Fitting a minibinder to a DUF309 protein

How does a small protein grip a surface where oily side chains sit right beside charged ones? Covering a nonpolar patch is generally favorable, but covering a charge strips away its water, a cost that a polar partner has to repay. A largely helical site on a DUF309 domain-containing protein from Rhodobacterales poses this problem for a 63-residue minibinder. All the structures and binding outcomes here are computed by a model, not measured.

Target sequence: MPGQNARHPEGWFDDIKASVASDAAVQDTQAWSVGLKYLQAGYFWECHEVLEAVWLALPDPSPERDVTQAIIQLANARLKHRMGKPNAVLRLCDMVDALLKGHAGTMLGLDVQMIASWVHQTRVTISK

Starting binder: MTSAERLRQFIRNNLSLLFESESEREAFEDSAVSLWREFEEENPNATTDDLHRFAMKLAMVNI

In silico complex, binder last:
């Protein structure tokens, strides 16, 4: 695992995570935007860590909580792919599909169909 | 409901697709409960959010 906090000021992750307590909508918080940037940049553990704060701040149950969990599990799937664990990747992709089932349109500023395409891209990497 | 019972319920309700069988999930639950009890001894004010976070991270390590 990459070194935690070695590349950031002390408390940096705590400050990012604390942004979910602001009056802003979750999709406008630093935690949400940084989490998505980590996913796109391939920092999957960091994506999980930051978006976990978003996930816990959302009502349980809610469509937004399902979508956030789906993105966390996609990051986990991509981490498992990097680790050479294809069965885990497939199980995590199935879980993402289950979390997205019944949801449509834009949630937290993100198109659900785009998330589904990211899952498909991850599945394809396993089959070559 | 005990924290152990809440942890097993969370795993069954939210993480069940991560396991290939009921037997595998139950083994994970047993391990998670054991580790959670150790965490709780060190963290007597642990919250439900702590429990959810614990289960999610442990599942990632174990799959």

At the start, the binder's first helix sets Phe10 against the target's Trp55, and Leu17 and Leu18 near the target's Met95. Its third helix runs from the target's acidic Glu49 and Glu52 across to Asn76 and Lys80. Each round mutates the reference, meaning the best design so far.

What does V61I do to the strength of the complex? It is predicted to strengthen it. Position 61, in the binder's third helix, makes no lasting contact with the target as either valine or isoleucine, so the contacts do not explain the gain. Isoleucine generally suits a helix better, which may contribute. The variant becomes the reference.

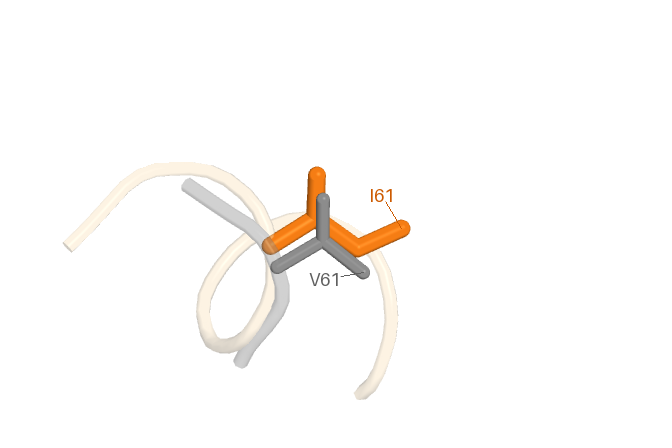
V61I, with no target residue near enough to draw; close-ups show old side chains in gray, new ones in orange and target residues in blue. Here and below, any dashes link polar atoms that lie close in one sampled model; the discussion ignores those that don't recur across predictions.

Is R53G+M60E+I63E better, worse or the same as the reference? Far worse, the model predicts. In the reference, binder Arg53 forms a salt bridge with target Glu52, while binder Met60 and Ile63 both lean on target Leu92. The variant cannot be placed reliably. Losing the bridge and bringing carboxylates to a nonpolar patch could both hurt, but their effects cannot be separated.

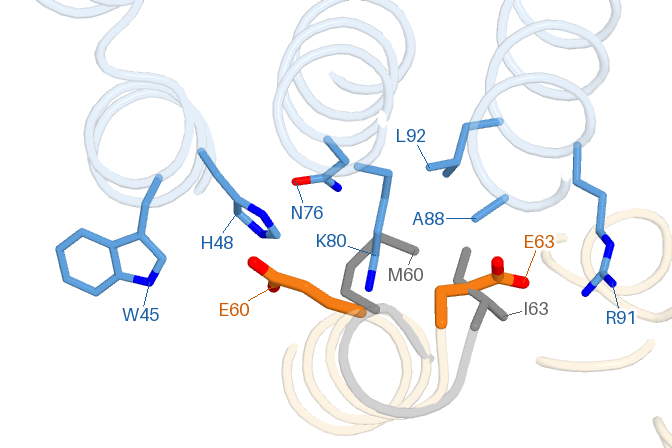
M60E and I63E laid onto the reference pose, near target Asn76, Lys80, Ala88 and Leu92.

Does F10V+H52W+K57E strengthen binding? No, predicted binding gets much weaker. Binder Phe10 and His52 rest against target Trp55, and binder Lys57 pairs with target Glu49 and Glu52. With all three changed, no convincing complex emerges. Glutamate at 57 would probably repel those acids, and the other mutations may spoil the fit around the tryptophan.

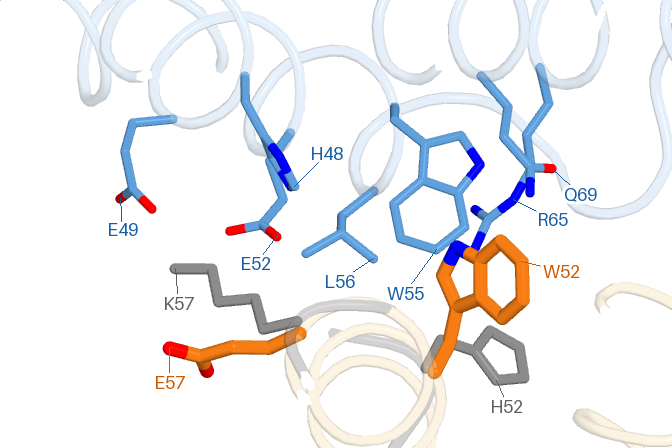
H52W and K57E overlaid on the reference pose, with target Glu49, Glu52, Trp55 and Arg65.

True or false: L17Y makes this a weaker binder. True, and by a wide margin in the prediction. Leu17, in the binder's first helix, only grazes target Arg91, Asp94, Met95 and Ala98, yet tyrosine leaves the binder's placement uncertain. A light contact need not mean spare room, and the long, rigid ring may not fit.

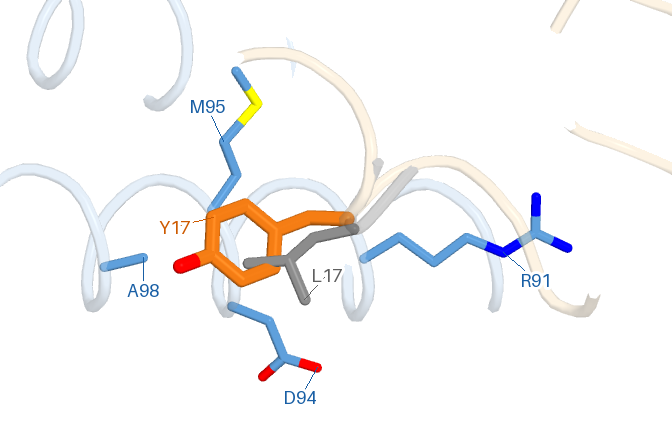
L17Y on the reference pose, beside target Arg91, Asp94, Met95 and Ala98.

True or false: I63R strengthens binding. False; computed binding is far weaker. The binder's last residue, Ile63, nestles against target Ala88 and Leu92, and with arginine the model finds no dependable arrangement. A positive charge is a plausible mismatch for a nonpolar spot near the target's own Lys80 and Arg91.

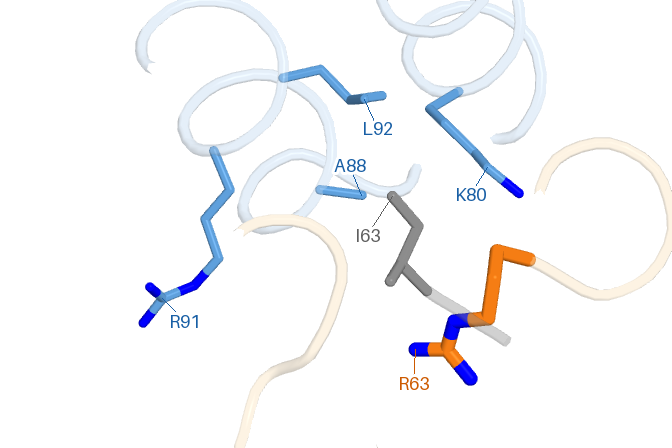
I63R among target Lys80, Ala88, Arg91 and Leu92.

What does I63F do to binding? It sharply weakens it in the model. Phenylalanine keeps the binder's tail nonpolar, but isoleucine's contact with target Ala88 and Leu92 again gives way to an unresolved complex. Together with the arginine result, this suggests that size and shape matter here, and that oiliness alone is insufficient.

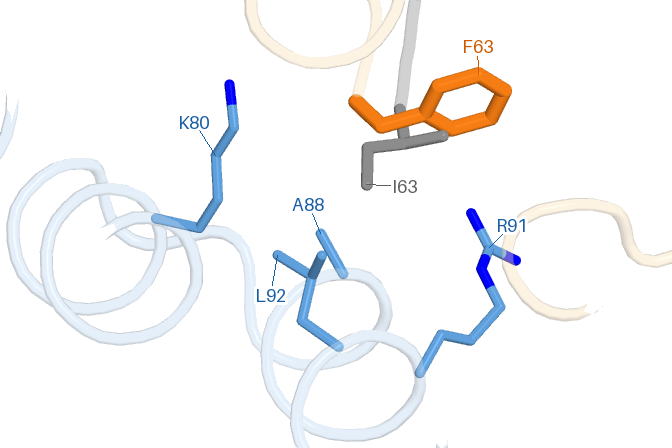
I63F beside target Lys80, Ala88, Arg91 and Leu92.

What does L18F do to the strength of the complex? It is predicted to weaken it greatly. Leu18, in the binder's first helix, lies against target Leu92 and Met95 and makes a backbone hydrogen bond to target Arg91. The phenylalanine variant has no trustworthy docking, perhaps because the ring holds the helix too far from the surface.

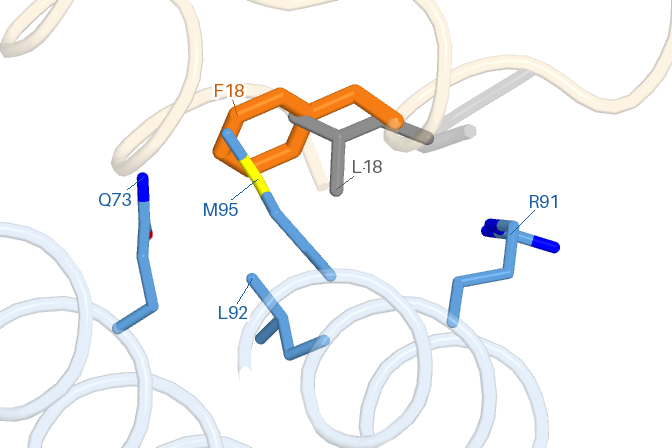
L18F with target Gln73, Arg91, Leu92 and Met95.

Is K57Q better, worse or the same as the reference? Worse, by prediction. Lysine on the binder's third helix forms salt bridges with target Glu49 and Glu52, whereas glutamine offers only a hydrogen bond to Glu52. Binder Arg53 also loses touch with target Leu56. A neutral polar group seems an incomplete substitute for a positive charge at this acidic patch.

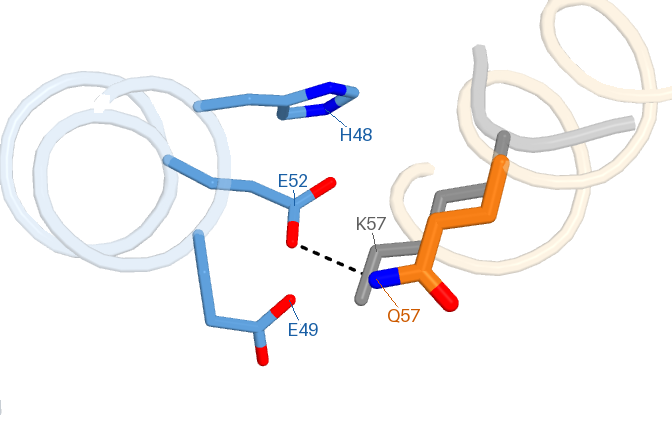
K57Q facing target His48, Glu49 and Glu52.

Does L18I strengthen binding? No, predicted binding stays about the same. Isoleucine preserves the backbone hydrogen bond to target Arg91 and the packing against target Leu92 and Met95. The position apparently accepts different branching at the same size, though it did not accept a ring. The reference keeps Leu18.

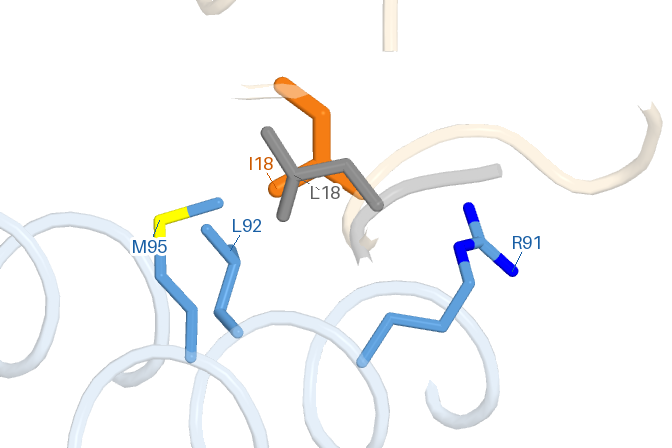
L18I against target Arg91, Leu92 and Met95.

True or false: H52Y+R53Y+K57I makes this a weaker binder. True, it is expected to be much weaker. These third-helix mutations alter a partner of target Trp55 and remove the positive charges facing target Glu49 and Glu52, and the model cannot settle on a complex. Lost charge pairing would agree with K57Q, though no single mutation can take the blame.

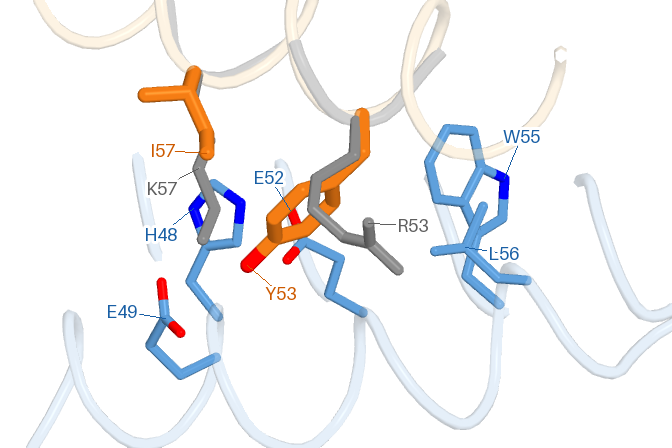
R53Y and K57I superimposed on the reference pose, near target Glu49, Glu52, Trp55 and Leu56.

True or false: L17I+M60F+N62H strengthens binding. True, predicted binding improves greatly. Binder Ile17 sits firmly on target Asp94 and Met95, which leucine only brushed. In the third helix, binder Phe60 keeps methionine's contact with target Asn76 and its backbone hydrogen bond to Lys80, while trading target Leu92 for packing against Leu79 and Lys80.

Binder His62, like the asparagine before it, has no persistent target contact, and binder Glu24 gains a salt bridge to target Arg91. Closer nonpolar packing is a reasonable explanation, but no variant isolates any of these mutations. All three join V61I in the reference.

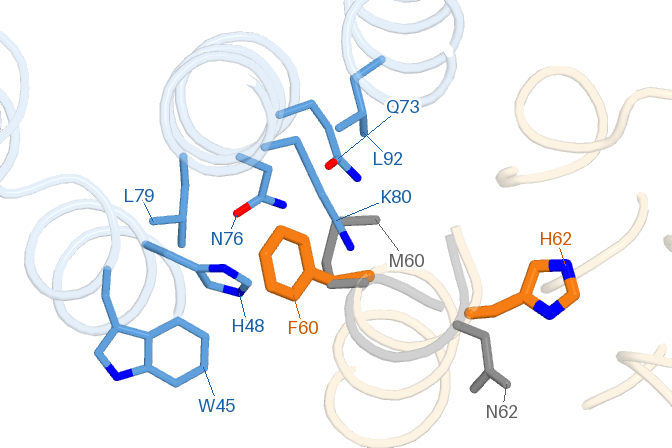
M60F and N62H, with target His48, Asn76, Leu79, Lys80 and Leu92.

What does L15A+I17T+L18I do to binding? It weakens modelled binding severely. In the reference, binder Leu15, Ile17 and Leu18 gather around target Met95, but the variant has no well-defined bound position. Since L18I alone was neutral in the previous reference, suspicion falls on the smaller alanine and more polar threonine, which would thin this nonpolar cluster.

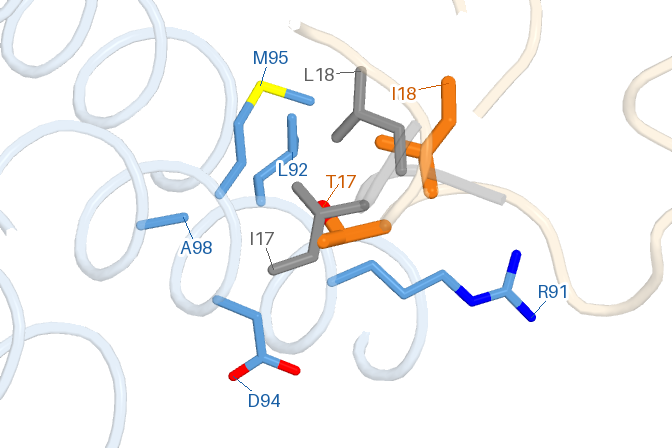
L18I and I17T near target Arg91, Leu92, Asp94 and Met95.

What does A59V do to the strength of the complex? The prediction is a large loss. Ala59, in the binder's third helix, has no regular contact with the target, while valine just reaches target Gln73, Asn76 and Lys80. Binder Phe60 exchanges its packing on target Lys80 for Phe44, His48 and Ala75. Binder Glu24 loses its bridge to target Arg91, and binder His52 loses a hydrogen bond to target Arg65. The added bulk may nudge the whole interface out of alignment.

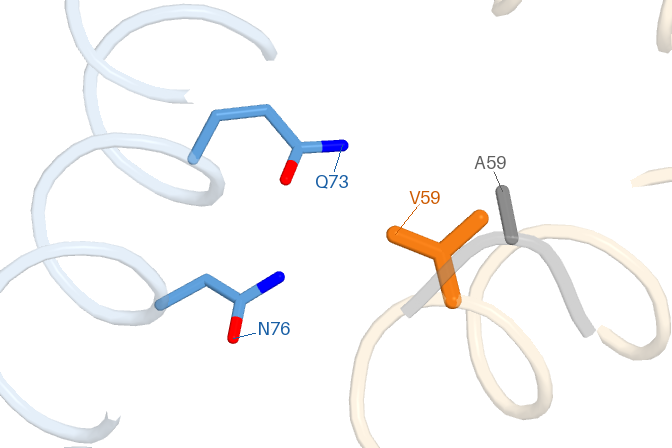
A59V next to target Gln73 and Asn76.

Is L15Y better, worse or the same as the reference? Its computed binding is far worse. Binder Leu15 presses on target Met95, whereas tyrosine merely skims target Gln73. Binder Glu20, His52 and Arg53 also lose contacts with target Arg91, Arg65 and Leu56, respectively. The larger side chain seems to abandon the methionine and disturb how the binder sits.

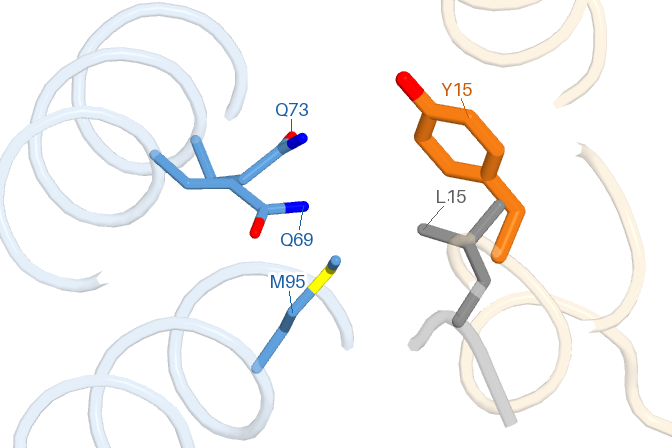
L15Y with target Gln69, Gln73 and Met95.

Does D49A strengthen binding? Yes, according to the model. Position 49, in the binder's third helix, touches target Leu56 before and after, so the contacts alone give no explanation. Alanine may help by removing a charge beside a nonpolar side chain, or by favoring the helix. D49A is carried into the reference.

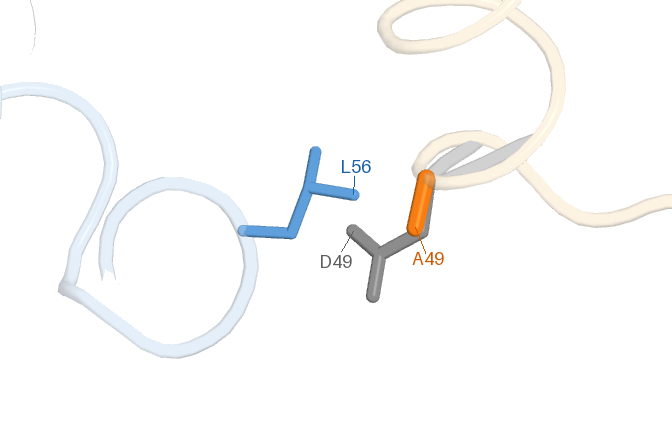
D49A beside target Leu56.

True or false: N14W+I17H+H52W makes this a weaker binder. True, predicted binding drops steeply. Binder Asn14 lightly touches target Met95, binder Ile17 covers target Asp94 and Met95, and binder His52 engages target Trp55 and Arg65. The variant's placement is too uncertain to read new contacts. The tryptophans may crowd the interface and histidine may suit position 17 poorly, but their shares are unknown.

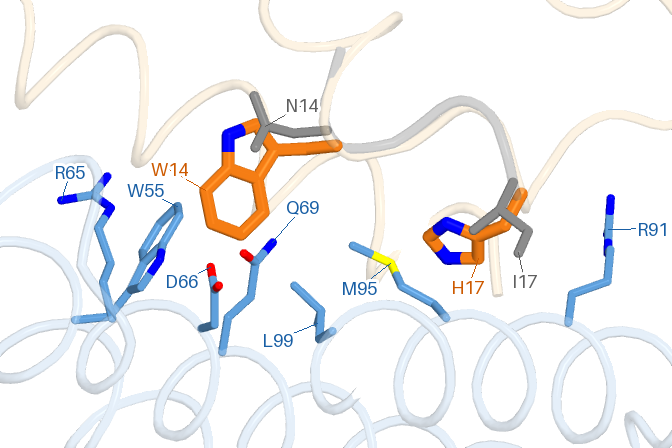
I17H and N14W laid onto the reference pose, with target Trp55, Arg65, Gln69 and Met95.

The best design overall is L17I+D49A+M60F+V61I+N62H. It is predicted to bind far better than the starting binder, and its interface is modelled with confidence.

Final binder: MTSAERLRQFIRNNLSILFESESEREAFEDSAVSLWREFEEENPNATTADLHRFAMKLAFIHI

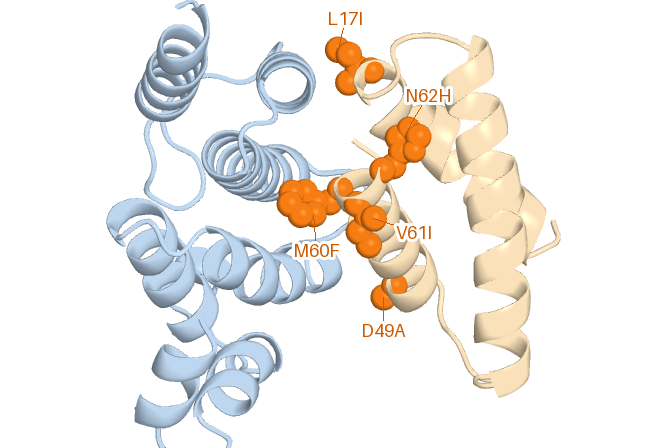
The whole final complex, with the target in pale blue, the binder in pale orange and side chains that differ from the start as orange spheres.

Around the target's Leu92 and Met95, the predictions favor medium-sized aliphatic side chains on the binder: leucine at 15, isoleucine at 17, either at 18, and isoleucine at 63. At the target's Glu49 and Glu52 they favor positive charge, supplied by binder Arg53 and Lys57, with the clearest evidence for Lys57.

The favored design also sets Phe10, His52 and Met56 against target Trp55, and Glu24 opposite target Arg91. Its Phe60 lies over target Asn76, Leu79 and Lys80, although that ring, like Ile17, was only tried in combination. Alanine is preferred to aspartate at binder position 49, and isoleucine to valine at 61 despite the lack of direct contact.

The predictions argue against aromatic rings at binder positions 15, 17, 18 and 63, a charged side chain at 63, losing the positive charge at 57, and even the modest extra bulk of valine at 59. They favor a binder that answers the acidic patch with positive charge and fits the nonpolar patches closely without overfilling them.